Antibody Fv variants against 11664_t:CDS:1

The starting design is an antibody Fv that sits on 11664_t:CDS:1, a protein from Glomeromycetes, mainly through its three heavy CDR loops and light CDR-L3. All structures and binding outcomes here are computed rather than measured.

Target sequence, possibly one domain of the protein: MAKPVEFVDAENLAELIKDPTKEPGKDYLVVDVRDDDYVCGHIPGAINIPSHTLADEVNKLIDNYGQVPEIFFHCALSQQRGPSSARVYSETLLQKDTKTSQKIQILRGGFVQWQEKYKDDPQLVEDYDKDAWEQMEYY

Starting design: VH: QVQLVQSGAEVKKPGASVKVSCKAFGYTNTYGLIHWVRQAPGQGLEWVGWITLDNGYTRYAQKFQGRVTMTRDTSISTAYMELSRLRSDDTAVYYCARDSPDPDIPGMAYWGQGTMVTVSS VL: DIQMTQSPSSVSASVGDRVTIACQASQSIKNNVNWYQQRPGKAPQLLIYKASNLLSGVPSRFSGSGSGTDFTLTINSLQPEDFATYYCQQDRSNSVTFGGGTKLEIK

The two are predicted to dock like this:
């Protein structure tokens, strides 16, 4: 049975990122699956794997990060690409018979809600472009 | 197969409110977007807004901000759009529509049959 | 909001003709354009997503092209069922907009 995949609130991930004892890629990993909408900012320490390429990249992702205690998938809204990518990851772990206690999670609200909440905090948003983001969001 | 079924036609007076429902069949995901799109008689399509199914996060077109409220009840697979302070130019067919479960296919893949809302004195 | 300007607003054509419908965005939207067909009295139906990808079940006489600000929908060898209104729609931003529509009528 594939490992469960759960939605988690932004505050849970924000606490991990702000914890000085926690390191991205070791204690947690954020996988941003946005494609051509991977613009105007991102979560610090996240890696970008566009969702349409994930099936080709997933074995490498598991090899490099399959033992990281918590992995978080998200897209812009975490309504389609995020959940689908997390499911592909979970199913591939099962197919490979990878032994891990890793928690597989989806960041609720995606980057849209993340930047709304945290855009003024450089520990939580990197490379933020307010003008470009507002042009994309509020036209 | 996915099907969206909307509530029936409404006749309202100016100043009233209307609440249109959109019930989903054949689709079990508790996430995704429901859009609302209207079309006045003889006119084009006008986007009203969308709501996320998992947590009820909404985005409204600027024109409707302050008059529209979108909600959903995942226990009965139903989304709602409520439009308040109705005026005669709100007369339109109101559609609900949703995205494809395939994450590589953006756009409104499934549409309800439409709900005619007539606002007249 | 990103404005989507469709042209022409209407076109008359005969069965077998080739028709091209244009859509222009007020700013670059890369390939984030979708096309819909609406037959009289019916809800719209998605035809094309991401500028050029046909939805499964859409006849191959439909094609889409463009990137940036200028997009086209082409129908080769029109069939009787193709007489409908066509809309472009951008989803580059979270605030969706539609073009004004192009009504395709039988000559």

Numbering is sequential along each chain. Binder residues are marked heavy or light, and all others belong to the target.

Heavy Y31 rests against F7, Q79 and P83, while heavy L33 and heavy W50 cover L77. In CDR-H2, heavy D54 forms a salt bridge with R108, heavy N55 hydrogen-bonds to Q113, and heavy Y57 lies along V112, Q113 and E116. Heavy P103 meets R81 and S84. The light chain mostly engages the target's C-terminal tail, with light S93 against M136 and Y139 and light N94 at E137.

Step 1. Is light N94L expected to keep, gain or lose binding?

Prediction: Likely to gain binding. The asparagine hydrogen-bonds to E137, whereas the leucine settles against L77 and V112. Covering these hydrophobic side chains appears to be worth more than the polar bond. Elsewhere, heavy P103 picks up P83 and R87, and heavy R59 loses its bond to the E137 backbone. This variant becomes the current lead.

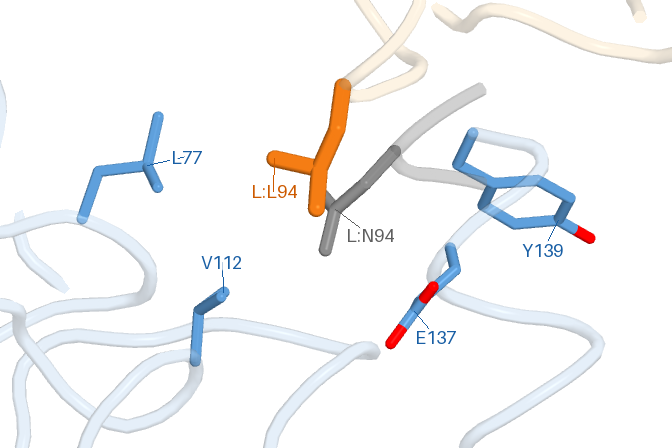
Light N94L near L77, V112, E137 and Y139, with the old side chain gray, the new one orange and target residues blue. Dashes in these pictures mark polar contacts in a single prediction; a bond that most other predictions lack is treated as absent in the text.

Step 2. Should heavy G32L/P106T with light S93K go into the affinity-maturation round?

Prediction: No; the set seems to undermine binding severely. Heavy G32 bonds to Q79 through its backbone, but leucine only grazes that residue, perhaps because the loop lacks room for a side chain. Heavy Y31 gains a bond to Q79 and loses P83. Heavy T106 sits more closely on Q80, while light K93 merely brushes the tail. No single mutation can be blamed.

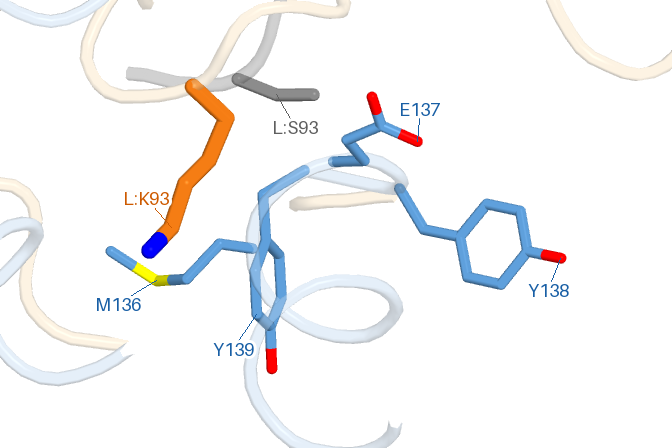
Light S93K beside target residues M136 to Y139.

Step 3. Does heavy D54G/P106I with light L94I make the binder stick better?

Prediction: No, modelled binding is far worse. The variant cannot be placed reliably, so its contacts are unknown. Glycine cannot supply the salt bridge from heavy D54 to R108, a plausible cost, though the mutations near Q80 and L77 may also matter.

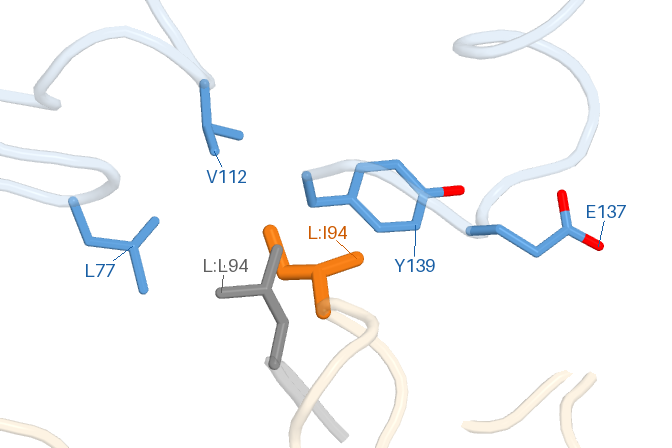
Light L94I with target L77, V112, E137 and Y139.

Step 4. Would heavy D54Y/N55Q with light L94I help or hurt the interaction?

Prediction: Hurt, and badly. Again no dependable binding arrangement emerges. Tyrosine removes the negative charge facing R108, glutamine lengthens the side chain that bonds to Q113, and isoleucine changes the branching against L77 and V112. Any of these could spoil the fit.

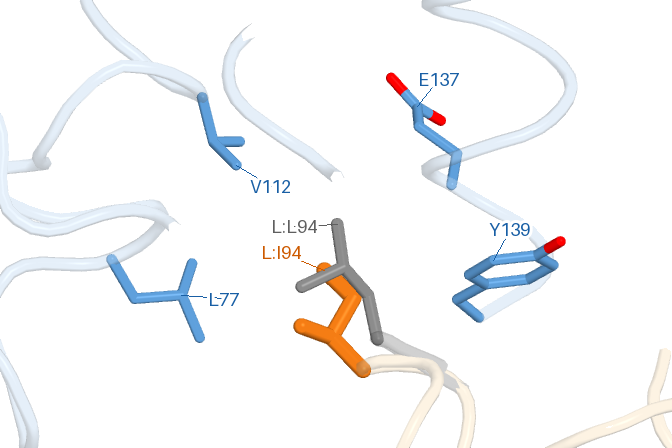
Light L94I near target L77 and V112, with the variant laid onto the earlier design's pose.

Step 5. Is heavy D54A/P103Y/P106L likely to keep, gain or lose binding?

Prediction: Likely to lose a great deal. Heavy A54 touches F7 and bonds to Q79 through its backbone, but cannot pair with R108. Heavy Y103 trades the proline's packing on Q80, P83, S84 and R87 for a backbone bond to Q80, which heavy L106 only skims. The binder shifts, parting heavy D102 from R87, heavy D104 from S84 and light R92 from D35. Compact proline may suit this helix better than a bulky aromatic ring.

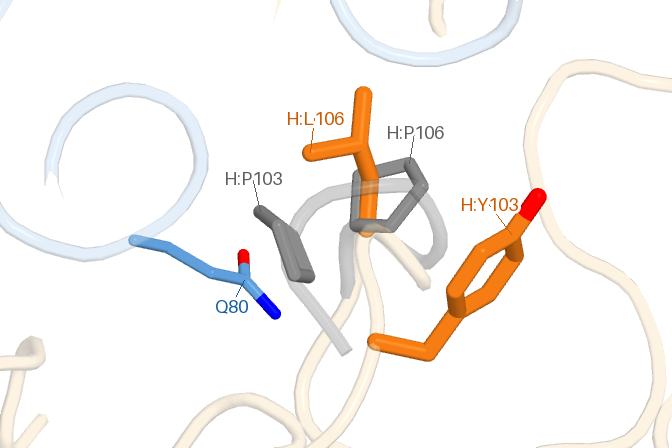
Heavy P103Y/P106L near target Q80, with the old binder laid onto the new pose.

Step 6. Does heavy W50L with light S93N belong in the affinity-maturation round?

Prediction: No; it seems to weaken binding. The tryptophan lies against L77, and the smaller leucine finds no lasting contact. Light N93 gains packing on Y138 and Y139, but the binder moves and CDR-H3 loses contacts with P83 and R87. New contacts, including heavy R59 pairing with E116, apparently fail to compensate.

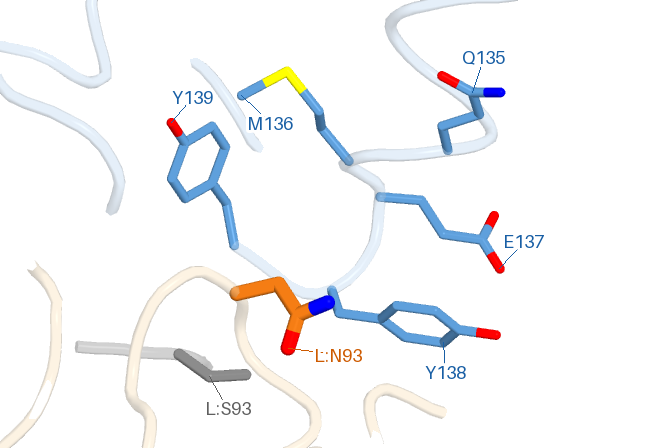
Light S93N beside target residues Q135 to Y139.

Step 7. Does heavy L53V with light K30R/V96W give a better grip on the target?

Prediction: Yes, computed binding improves. Light K30 pairs with D36, whereas arginine pairs with D35 and also lies against it, so its broad charged group may fit this acidic patch better. Light L94 adds contact with E137, although light R92 comes near the like-charged R81. Neither of the other mutated positions holds a target contact before or after, but indirect effects are possible. All three mutations join the current lead.

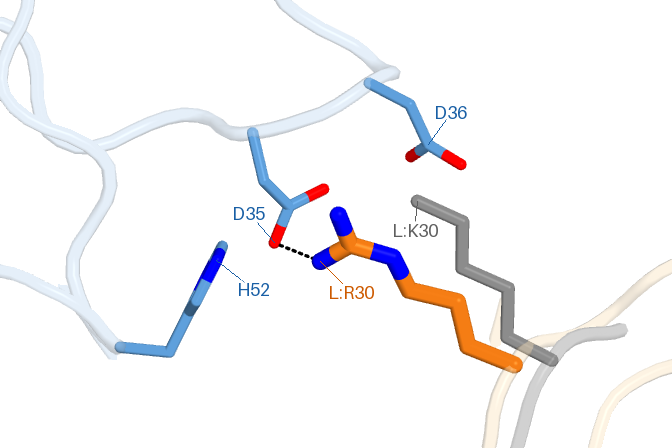
Light K30R with target D35, D36 and H52.

Step 8. Would heavy Y31T with light R30D/S93Y help or hurt?

Prediction: Hurt, by a wide margin. Light D30 gives up the D35 salt bridge and puts a negative charge near D36, where repulsion is likely. Heavy T31 keeps F7 and Q79 and bonds to the Q79 backbone, but misses P83. Light Y93 rests on M136 instead of Y139. The binder shifts, and heavy D102 loses its salt bridge to R87.

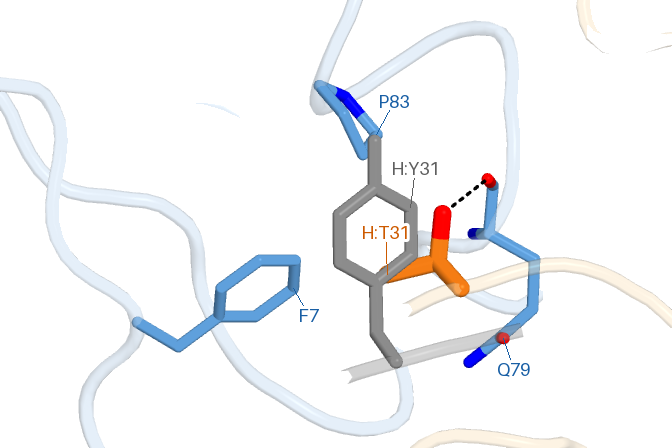
Heavy Y31T with target F7, Q79 and P83.

Step 9. Should heavy Y31T with light R92Y be expected to keep, gain or lose binding?

Prediction: Likely to lose heavily. Threonine again falls short of P83. Light Y92 lies against Y139 and removes the like charge near R81, but sacrifices salt bridges to D35 and D36. The binder again moves and loses the heavy D102 link to R87. Both variants with heavy Y31T also remove a positive charge from the acidic patch, so these effects cannot be separated.

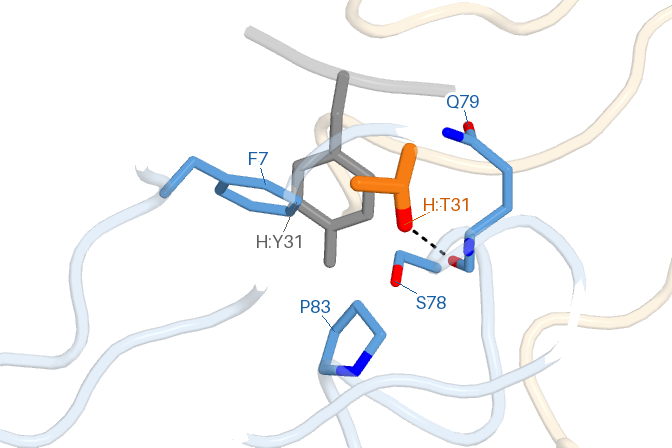
Heavy Y31T with target F7, S78, Q79 and P83.

Step 10. Should heavy N55Q go forward into affinity maturation?

Prediction: No; it seems to undermine binding sharply. Both amides lie against R108, but glutamine bonds to the G109 backbone instead of Q113. With no other mutation present, this suggests that the shorter reach of asparagine is important here. It may also explain part of step 4.

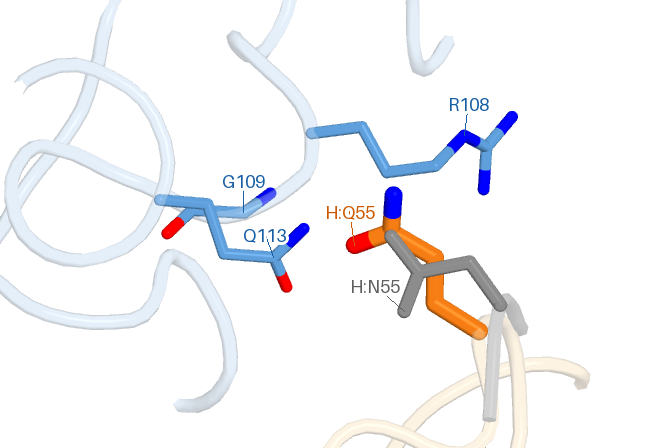
Heavy N55Q with target R108, G109 and Q113.

Step 11. Does heavy I34F with light S93R make the binder hold on better?

Prediction: Yes, binding is expected to improve. Where serine rests on Y139, arginine lies along Y138 and hydrogen-bonds to the backbones of E134 and Q135. Its long, donor-rich side chain plausibly suits the carbonyls at the end of that helix. Heavy F34, like the isoleucine it replaces, makes no stable target contact, though it could help shape the loop. Both mutations enter the current lead.

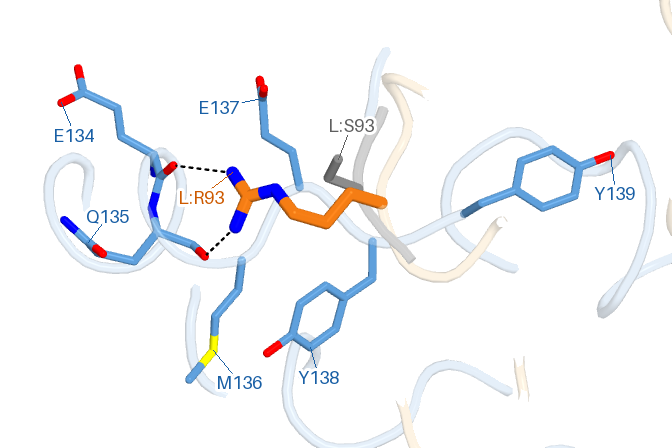
Light S93R beside target residues E134 to Y139.

Step 12. Would heavy N55Q/R59S/D104T help or hurt the interaction?

Prediction: Hurt greatly, leaving no trustworthy picture of the complex. In the current lead, heavy N55 bonds to Q113, heavy R59 pairs with E137, and heavy D104 engages S84 and R87. Heavy N55Q is costly alone, so the added price of removing the two charges is uncertain.

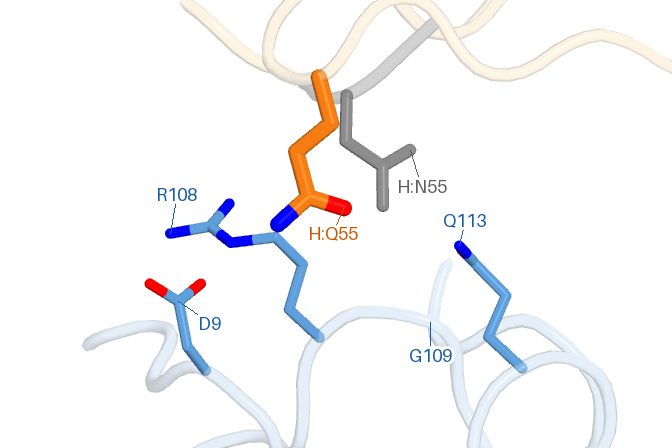
Heavy N55Q near target D9, R108, G109 and Q113, with the variant laid onto the earlier design's pose.

Step 13. Is heavy D102S with light R30S expected to keep, gain or lose binding?

Prediction: Likely to lose binding. Heavy S102 only brushes R87, where aspartate forms a salt bridge. Light S30 loses the arginine's salt bridge to D35, along with its hydrogen bond and packing at H52. Short, neutral serine presumably cannot stand in for these charged groups.

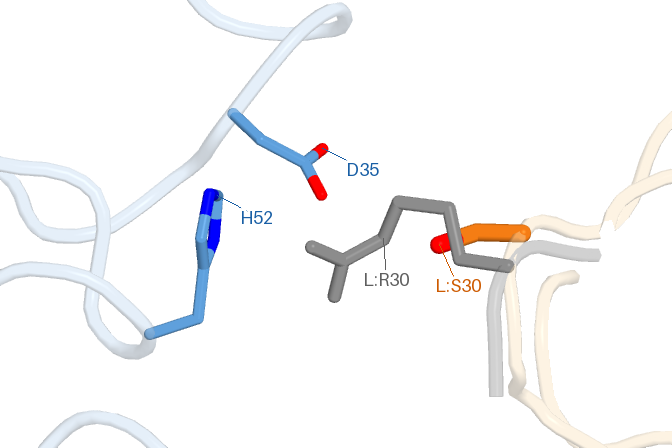
Light R30S with target D35 and H52.

Step 14. Does heavy L33W/T52N with light K50N make the binder stick better?

Prediction: No, computed binding is much worse. In the current lead, heavy L33 fits against Q79 and Y139, heavy T52 also meets Q79, and light K50 scarcely reaches Q80. Tryptophan might crowd the space around Q79, but the variant's placement is too uncertain for contacts to explain the result.

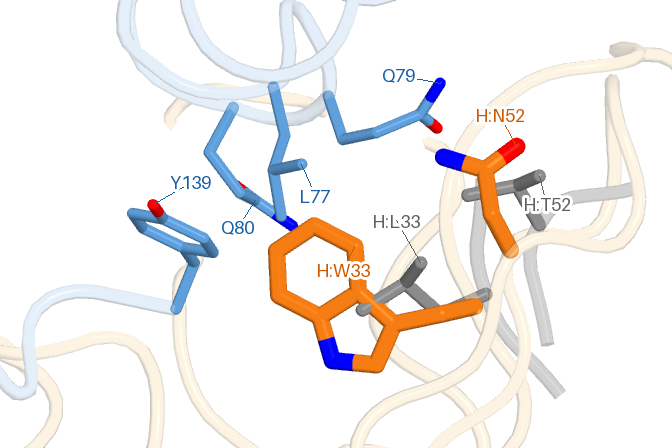
Heavy L33W/T52N with target L77, Q79, Q80 and Y139.

The best design overall is the lead from step 11, carrying heavy I34F/L53V and light K30R/S93R/N94L/V96W. It is predicted to bind far better than the starting design, and its interface is modelled with confidence.

Final design: VH: QVQLVQSGAEVKKPGASVKVSCKAFGYTNTYGLFHWVRQAPGQGLEWVGWITVDNGYTRYAQKFQGRVTMTRDTSISTAYMELSRLRSDDTAVYYCARDSPDPDIPGMAYWGQGTMVTVSS VL: DIQMTQSPSSVSASVGDRVTIACQASQSIRNNVNWYQQRPGKAPQLLIYKASNLLSGVPSRFSGSGSGTDFTLTINSLQPEDFATYYCQQDRRLSWTFGGGTKLEIK

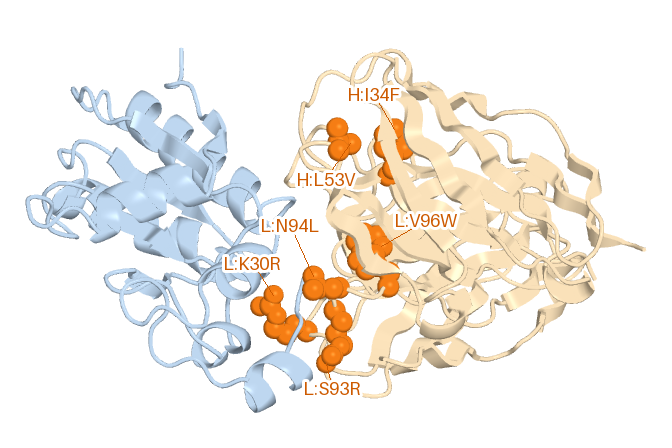
The whole final complex, with the target pale blue, the binder pale orange and side chains that differ from the start as orange spheres.

For this target, the predictions favor hydrophobic cover over L77 from heavy W50, heavy Y57 and light L94. Around Q79 they favor retaining aromatic heavy Y31, small heavy G32, and the modest side chains of heavy L33 and heavy T52, with heavy P103 on the neighboring helix. The tail is held by light R93, light L94 and light W96, which meets Y139 in the final complex.

They also favor matched charges: aspartates at heavy 54 for R108 and at heavy 102 and 104 for R87, and arginines at heavy 59 for E137 and at light 30 and 92 for the D35 and D36 patch. The clearest preferences are leucine over asparagine at light 94 and asparagine over glutamine at heavy 55, since the rest are inferred from contacts and combined mutations. The predictions argue against lengthening heavy N55, removing or reversing the paired charges, shrinking the contacting aromatics, or adding bulk around Q79 and P83.